The target is a protein-tyrosine-phosphatase from Pseudomonadota.

Target sequence: MIHEVRPNLWIGSLQGASEALQKPHSSFTHAVSCIEICPRLRQGIVQLHIPVSDNPDESLLAHFQTVCEFINQAHQKQGKVIVHCEQGISRSAALIAAHLIQHEDMNVKQALLAVYSAKPAAKVNPWFVRDLVDWHQHHVLNS

Starting binder: VRRLSDEAERLFIEVLVELFPPDDGFEDFIDEFYRRTKDPRFYRRLRRAYRAHRAERRAARLAA

Computed backbone of the complex, before any changes:
Amino acid sequence: MIHEVRPNLWIGSLQGASEALQKPHSSFTHAVSCIEICPRLRQGIVQLHIPVSDNPDESLLAHFQTVCEFINQAHQKQGKVIVHCEQGISRSAALIAAHLIQHEDMNVKQALLAVYSAKPAAKVNPWFVRDLVDWHQHHVLNS
Amino acid sequence: VRRLSDEAERLFIEVLVELFPPDDGFEDFIDEFYRRTKDPRFYRRLRRAYRAHRAERRAARLAA
Repeated sequence: MIHEVRPNLWIGSLQGASEALQKPHSSFTHAVSCIEICPRLRQGIVQLHIPVSDNPDESLLAHFQTVCEFINQAHQKQGKVIVHCEQGISRSAALIAAHLIQHEDMNVKQALLAVYSAKPAAKVNPWFVRDLVDWHQHHVLNS
Repeated sequence: VRRLSDEAERLFIEVLVELFPPDDGFEDFIDEFYRRTKDPRFYRRLRRAYRAHRAERRAARLAA
């Protein structure tokens, strides 16, 4: 239910993230919850809530910078981050891809393939793929 | 919805064609996307790219 995409950067469903955070000796320190209603996770987790539904009228573009900053700040403190949505298929995958584009200078295809290599069931919906293309274009022009 | 540059739109189409492989669901998506955006140029470009990709894969399979 959860998969490691990069050192200390994991993708998961709500159920997978909840289960992982409740385990004895869980080393997770940070969570990004991309879901309509902010879930209650483990006490003491540093949580970022991104209230976005998985539908064509929604956009993640305005949230990519905030999520990237949150992940980077967590990793500067040696934190372990889980990025999840409801199913762990589209929203969370798109957020991690946006991070890889900014942090590793990947293009959209490279970033998506890196996520899909770690979680083969992941499939970013086309409207979020458009957000990633926009994000990458902005990153390239402003680098 | 912000308009993509021509270069970004080309990259978007490339990603869609390469990572959303042709099957029964993809053509339904193209039609739904057209209904939502009313962008006939994008629709034609995507369909053309999809068909070119399928033809290329078929040719590679026959050459093997």

All structures and binding changes described here were computed, not observed in experiments.

The first variant changed binder R to I at position 2, A to L at 8 and F to N at 12. R2 had held target R130 and D134, A8 had grazed target V133 and Q137, and F12 had packed against target V129, R130 and V133. The modelled variant associated less readily than the starting design, which remained the baseline. It had no reliable pose, but a small polar asparagine plausibly could not cover the hydrophobic patch under F12.

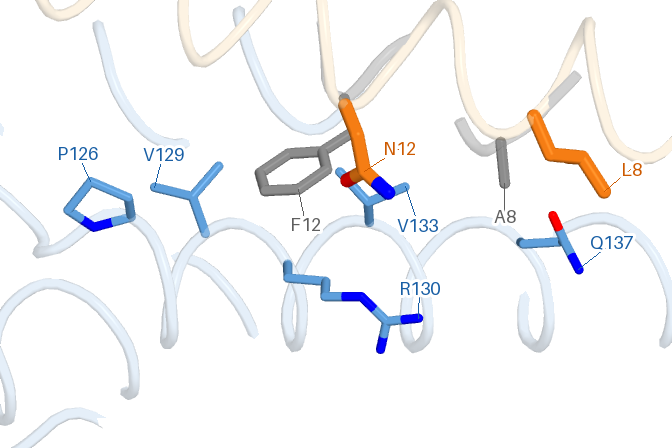
F to N at 12 and A to L at 8, overlaid on the earlier pose near target V129, R130 and V133, with old side chains gray, new ones orange and target residues blue. Throughout, dashed lines are the polar contacts of just the one model drawn; a bond that most other predictions lack is treated as absent in the text.

Next came L to E at position 11, F to R at 20 and F to Y at 33. Of these, only F20 had made steady contact, lying along target K123 to P126 and V129. Given these mutations, the model expected greatly improved binding, and the variant became the baseline. E11 hydrogen-bonded to target H136 and the V108 backbone, R20 to the target V124 backbone, and Y33 to target R130 while packing on W127. Binder E14 and D23 also gained salt bridges to target K109 and K123, respectively. The new polar anchors probably outweighed placing R20 near the positive K123, though no mutation could be credited alone.

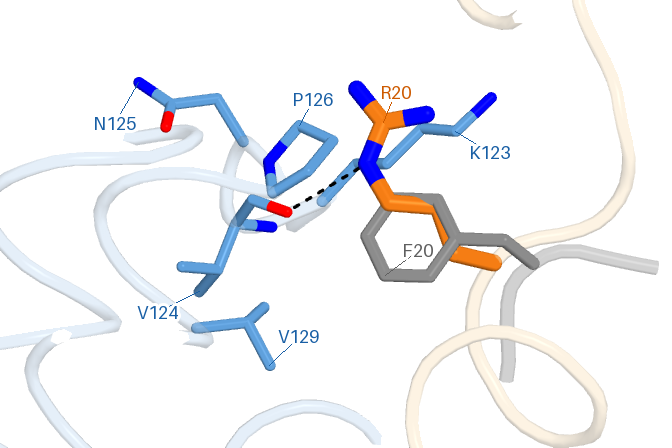
F to R at 20, beside target K123, V124 and P126.

The following variant took A to L at position 8, E to R at 11 and L to V at 19. A8 had sat at the interface's edge, E11 had bridged target V108 and H136, and L19 had rested on target K109, L112, L113 and Y116. With these in place, the binder was predicted to fall far below the baseline. L8 added packing and V19 kept the same neighbours, but R11 switched to target Q137, and the E14 and D23 salt bridges disappeared. Losing the glutamate's hydrogen bonds was a likely cost.

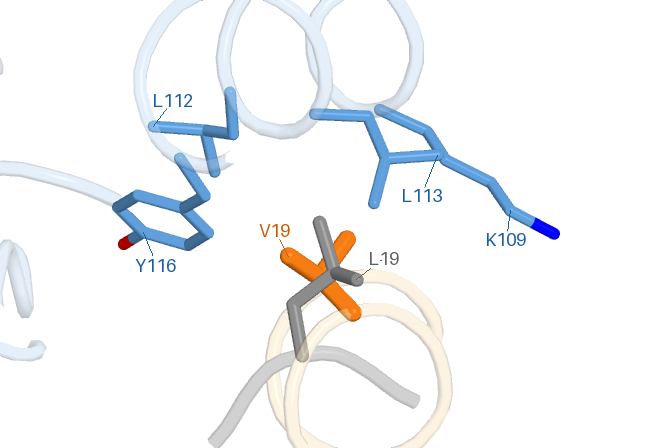
L to V at 19, facing target K109, L112, L113 and Y116.

Another combined V to M at position 1, D to S at 23 and R to A at 36. V1 had brushed target R130, D23 had paired with target K123, and R36 had engaged target P56, D57 and W127. Predicted association was weaker than the baseline's. M1 packed on target R130, but S23 and A36 made no steady contact, and binder E32 and Y33 left target W127. Removing the long arginine may have loosened the second helix.

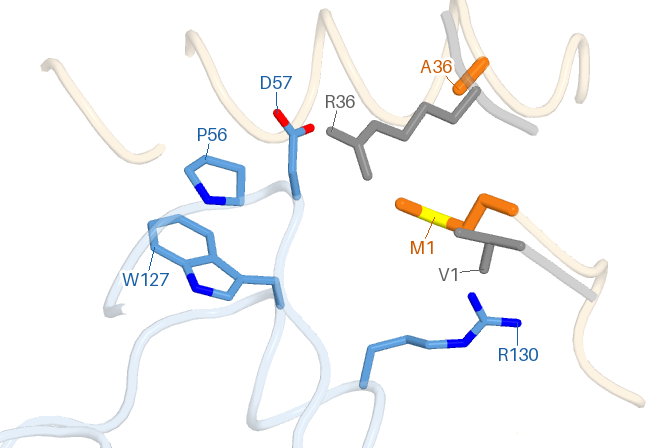
R to A at 36 and V to M at 1, with target P56, D57, W127 and R130.

In the binder's second helix, F to D at position 29 was paired with E to A at 32. Both original residues had packed on target W127, and F29 also on P126. The model expected diminished binding. D29 still reached target P126, but neither replacement packed on W127, and binder R36 lost its salt bridge. Short side chains probably left these target rings poorly covered.

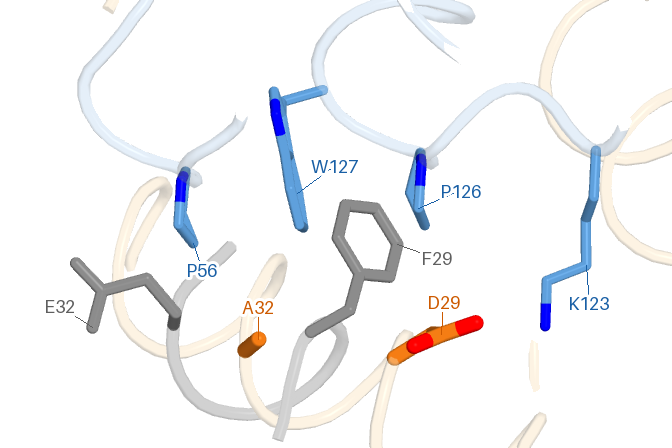
F to D at 29 and E to A at 32, near target P126 and W127.

Then came V to W at position 15 and F to W at 29. V15 had nestled among target V108, K109 and V129, and F29 against target P126 and W127. With both tryptophans, the binder was predicted to underperform the baseline badly. No dependable pose emerged, though crowding at the valine's site was a plausible cause.

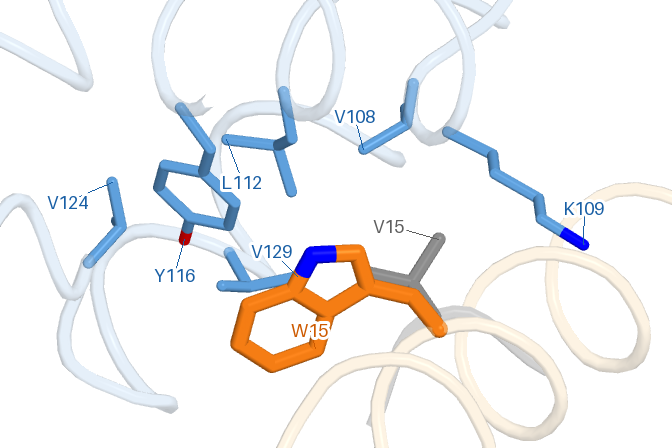
V to W at 15, among target V108, K109, L112 and V129.

V to M at position 1 returned, alongside I to V at 30. V1 had only skimmed target R130, and I30 had no steady target contact. The modelled variant associated more readily and became the baseline. M1 packed on both target W127 and R130, while V30 stayed off the target. Methionine's longer reach was the visible explanation, but an indirect effect of V30 could not be excluded.

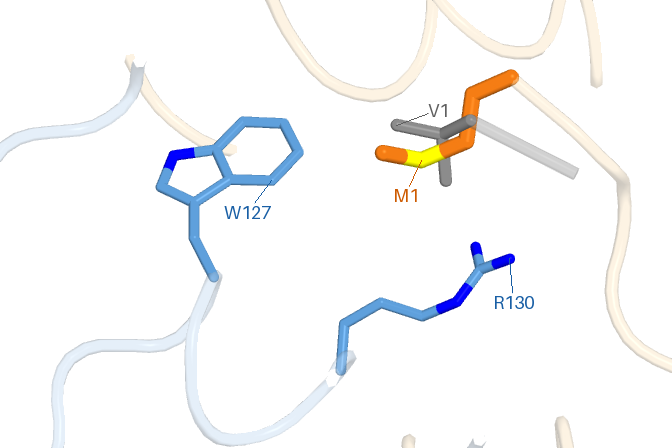
V to M at 1, beside target W127 and R130.

F to D at position 29 and E to A at 32 were retried on this baseline, where F29 still covered target P126 and W127, and E32 touched W127. The model expected sharply diminished binding. D29 hardly reached target P126, A32 made no steady contact, and binder M1 slipped off target W127. A new salt bridge from binder D24 to target K123 apparently could not replace that packing.

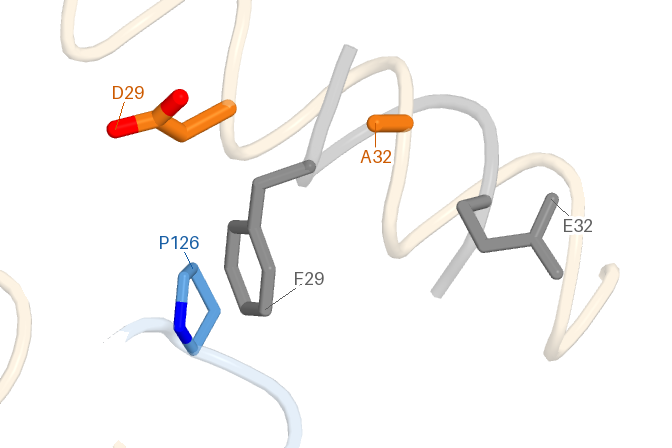
F to D at 29 and E to A at 32 near target P126, with the old binder overlaid on the new pose.

The next variant made G to T at position 25, D to R at 28 and R to A at 36. Only R36 had steadily touched the target, at P56, D57 and W127. So altered, the binder was predicted to trail the baseline by a wide margin. T25 reached target W127, but binder M1 and E32 left it, and neither R28 nor A36 held the target. The missing arginine at 36 was again a likely cause.

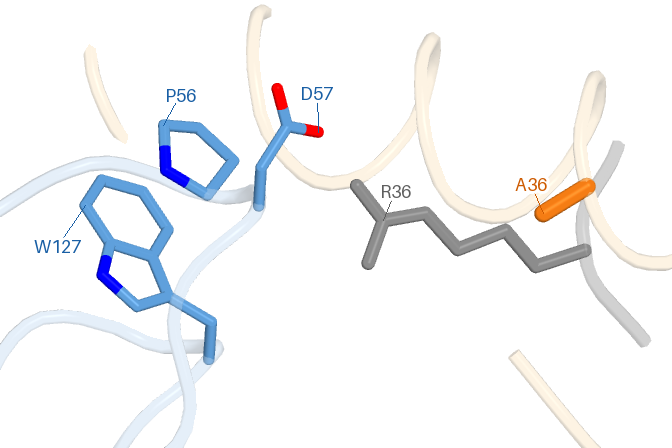
R to A at 36, opposite target P56, D57 and W127.

R to P at position 2 was then combined with F to D at 29. R2 had formed a backbone hydrogen bond to target R130 and a salt bridge to D134, while F29 had covered target P126 and W127. Computed association was far weaker than the baseline's. P2 kept only the backbone bond, D29 merely grazed target K123, and binder R20 lost its bond to target V124. Removing the aromatic ring was the recurring suspect.

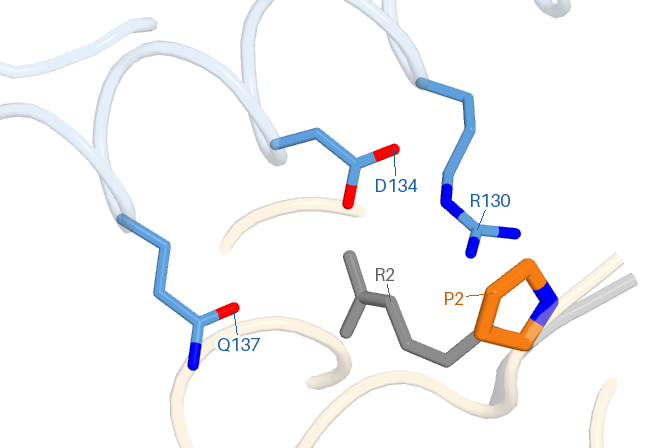
R to P at 2, near target R130 and D134.

Another variant carried L to E at position 4, E to Q at 14 and R to K at 36. L4 had packed on target R130 and V133, E14 had paired with target K109, and R36 had held target P56, D57 and W127. The model expected much poorer binding. E4 shifted to target L141, binder M1 and R2 lost their grip on target R130, and Q14 scarcely touched target K109. K36 kept only the salt bridge to target D57. A charge at position 4 probably dislodged the binder's N-terminal loop, compounding the other losses.

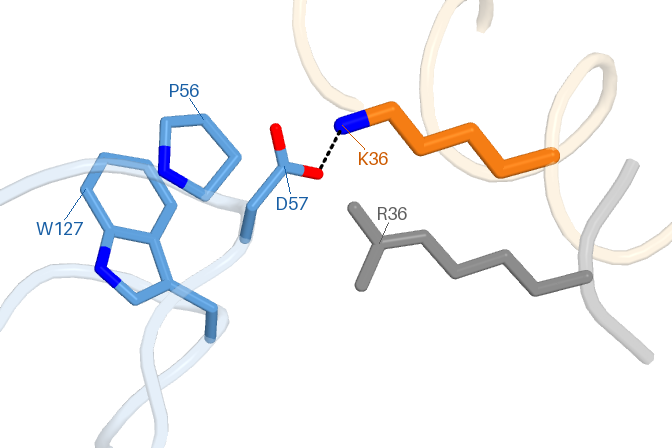
R to K at 36, with target P56, D57 and W127.

R to P at position 2 was also tried with G to T at 25 and D to R at 31. R2 had engaged target R130 and D134, while the others had no steady contact. With these in place, the binder was predicted to roughly match the baseline, which was kept. P2 preserved the backbone bond, and T25 and R31 stayed clear of the target. The lost salt bridge may have been offset by relieving repulsion from target R130.

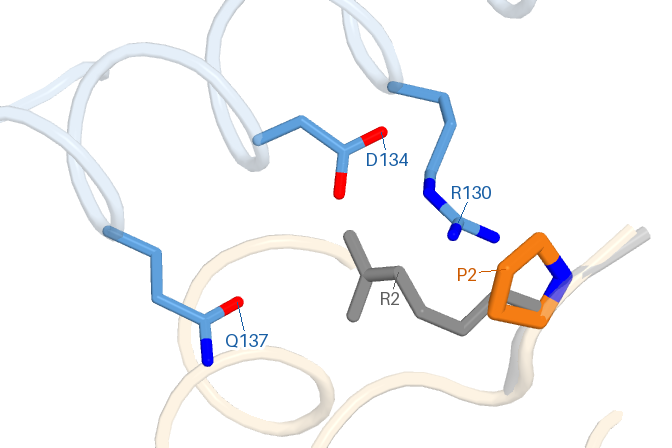
R to P at 2, beside target R130, D134 and Q137.

A related variant joined R to P at position 2 with D to S at 23 and Y to R at 50. R2 and D23 had formed salt bridges to target D134 and K123, respectively, and Y50 had no steady contact. The modelled variant associated about as readily as the baseline and was not adopted. P2 again kept the backbone bond, S23 grazed target K123, and R50 remained off the interface. Both salt bridges therefore looked dispensable.

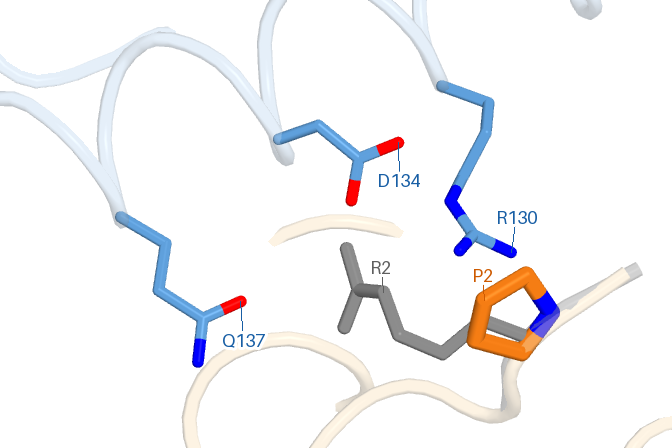
R to P at 2, facing target R130 and D134.

Next were V to A at position 15, D to R at 28 and E to A at 32. V15 had packed among target V108, K109 and V129, E32 had touched target W127, and D28 had no steady partner. The model expected reduced binding. A32 still packed on target W127 and R28 stayed clear, but A15 made only glancing contacts, and binder E14 and L19 lost target K109. Alanine probably underfilled the valine's site.

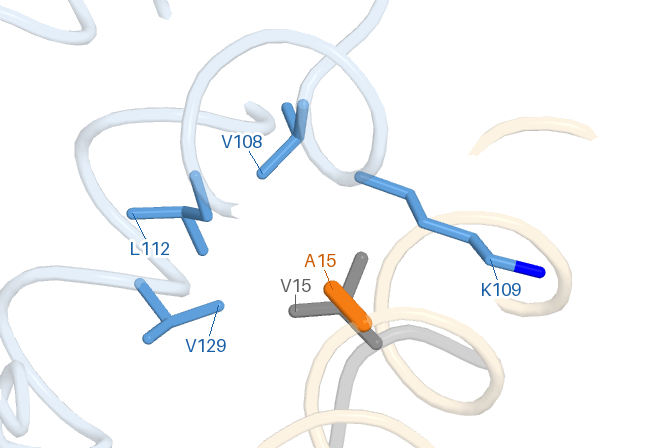
V to A at 15, among target V108, K109, L112 and V129.

F to L at position 12 came with E to A at 32 and R to A at 36. F12 had rested on target V129, R130 and V133, E32 on target W127, and R36 on target P56, D57 and W127. This binder was predicted to underperform the baseline. L12 retained the same partners, whereas neither alanine held the target, pointing to the second helix as the likelier source of the loss.

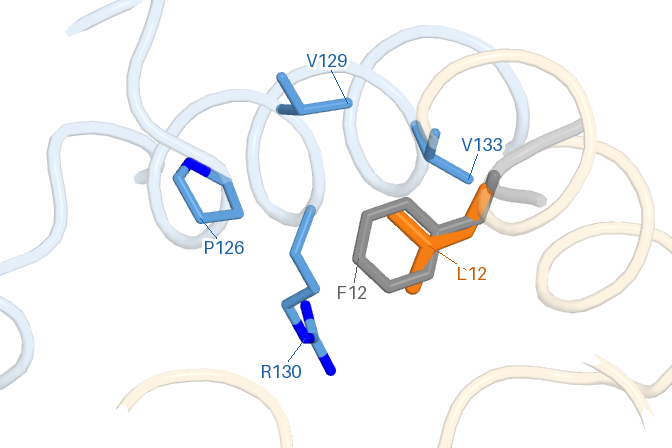
F to L at 12, against target V129, R130 and V133.

A further variant made L to V at position 4, E to K at 11 and L to F at 19. L4 had packed on target R130 and V133, E11 had bonded to target V108 and H136, and L19 had lain against target K109, L112, L113 and Y116. Predicted association fell far below the baseline's. Without a trustworthy pose the cause was unclear, although lysine could not accept hydrogen bonds as glutamate had.

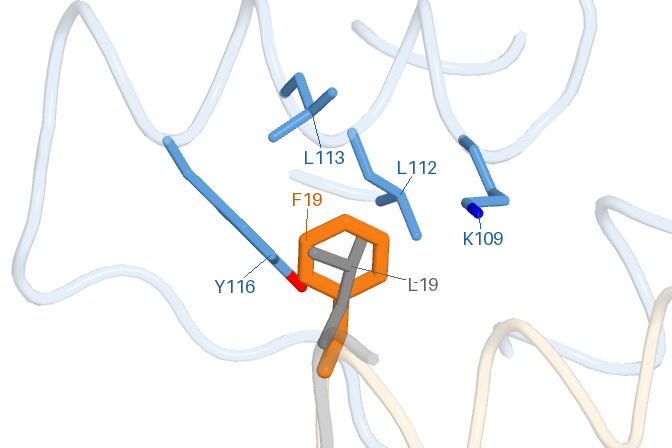
L to F at 19, near target K109, L112, L113 and Y116.

F to D at position 29 was then paired with R to A at 36. Both original residues had touched target W127, with F29 also on P126 and R36 on P56 and D57. The model expected greatly diminished binding. D29 formed a salt bridge to target K123, but binder D23 lost its own, and A36 touched only target P56. Trading one ion pair for another probably did little to replace the lost packing.

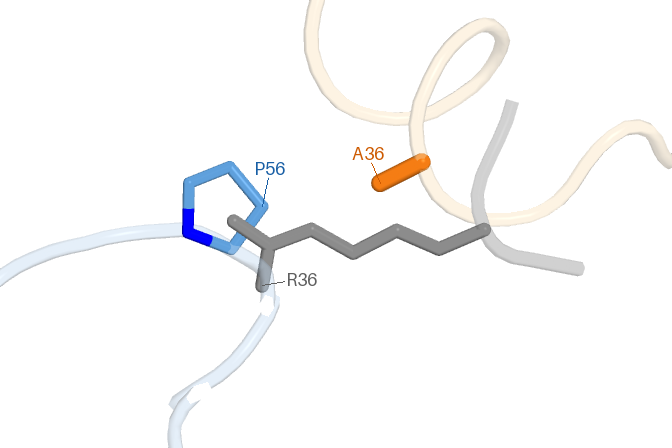
R to A at 36 near target P56, with the old binder overlaid on the new pose.

F to L at position 29 was tested with Y to M at 33. F29 had covered target P126 and W127, and Y33 had packed on target W127 and bonded to R130. With these in place, the binder was predicted to do far worse than the baseline. L29 packed only on target P126, which M33 just brushed. Hydrophobic character alone seemed insufficient without the aromatic rings and the tyrosine hydroxyl.

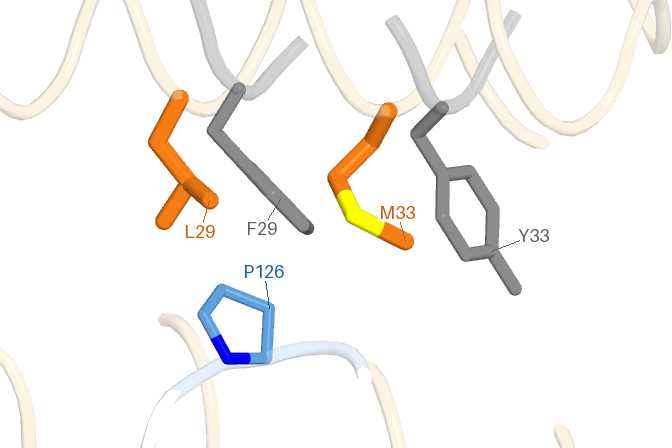
F to L at 29 and Y to M at 33 near target P126, with the old binder overlaid on the new pose.

The best design carried V to M at position 1, L to E at 11, F to R at 20, I to V at 30 and F to Y at 33. It had a confidently modelled interface and was predicted to bind far better than the start.

Final binder: MRRLSDEAEREFIEVLVELRPPDDGFEDFVDEYYRRTKDPRFYRRLRRAYRAHRAERRAARLAA

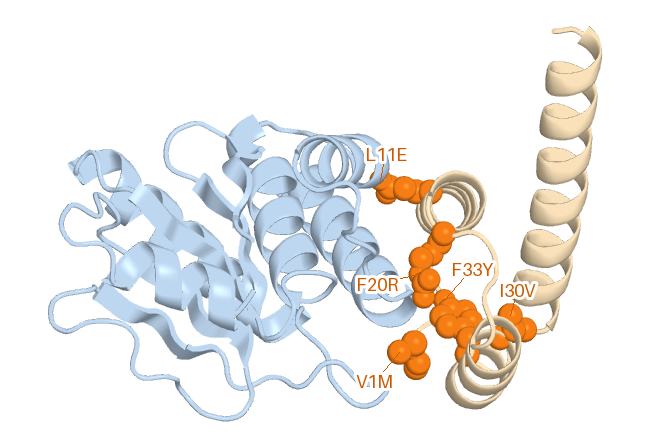
The final complex, with the target pale blue, the binder pale orange and side chains that differ from the start as orange spheres.

The predictions favored a binder that surrounded target P126, W127 and R130 with methionine at position 1, phenylalanine at 29, tyrosine at 33 and arginine at 36, the last also reaching target P56 and D57. They favored hydrophobic residues at binder positions 4, 12, 15 and 19, with valine's size at 15 and leucine's at 19. Glutamate at 11 and arginine at 20 supplied hydrogen bonds to the target backbone, while glutamates at 14 and 18 complemented target K109. The salt bridges from binder positions 2 and 23 appeared optional.

Because mutations always came in groups, the warnings are inferences. The predictions disfavored a positive charge at binder position 11, polar residues at 4 or 12, much larger or smaller residues at 15, aspartate at 29, shortening R36, and removing the aromatic rings at 29 and 33 together.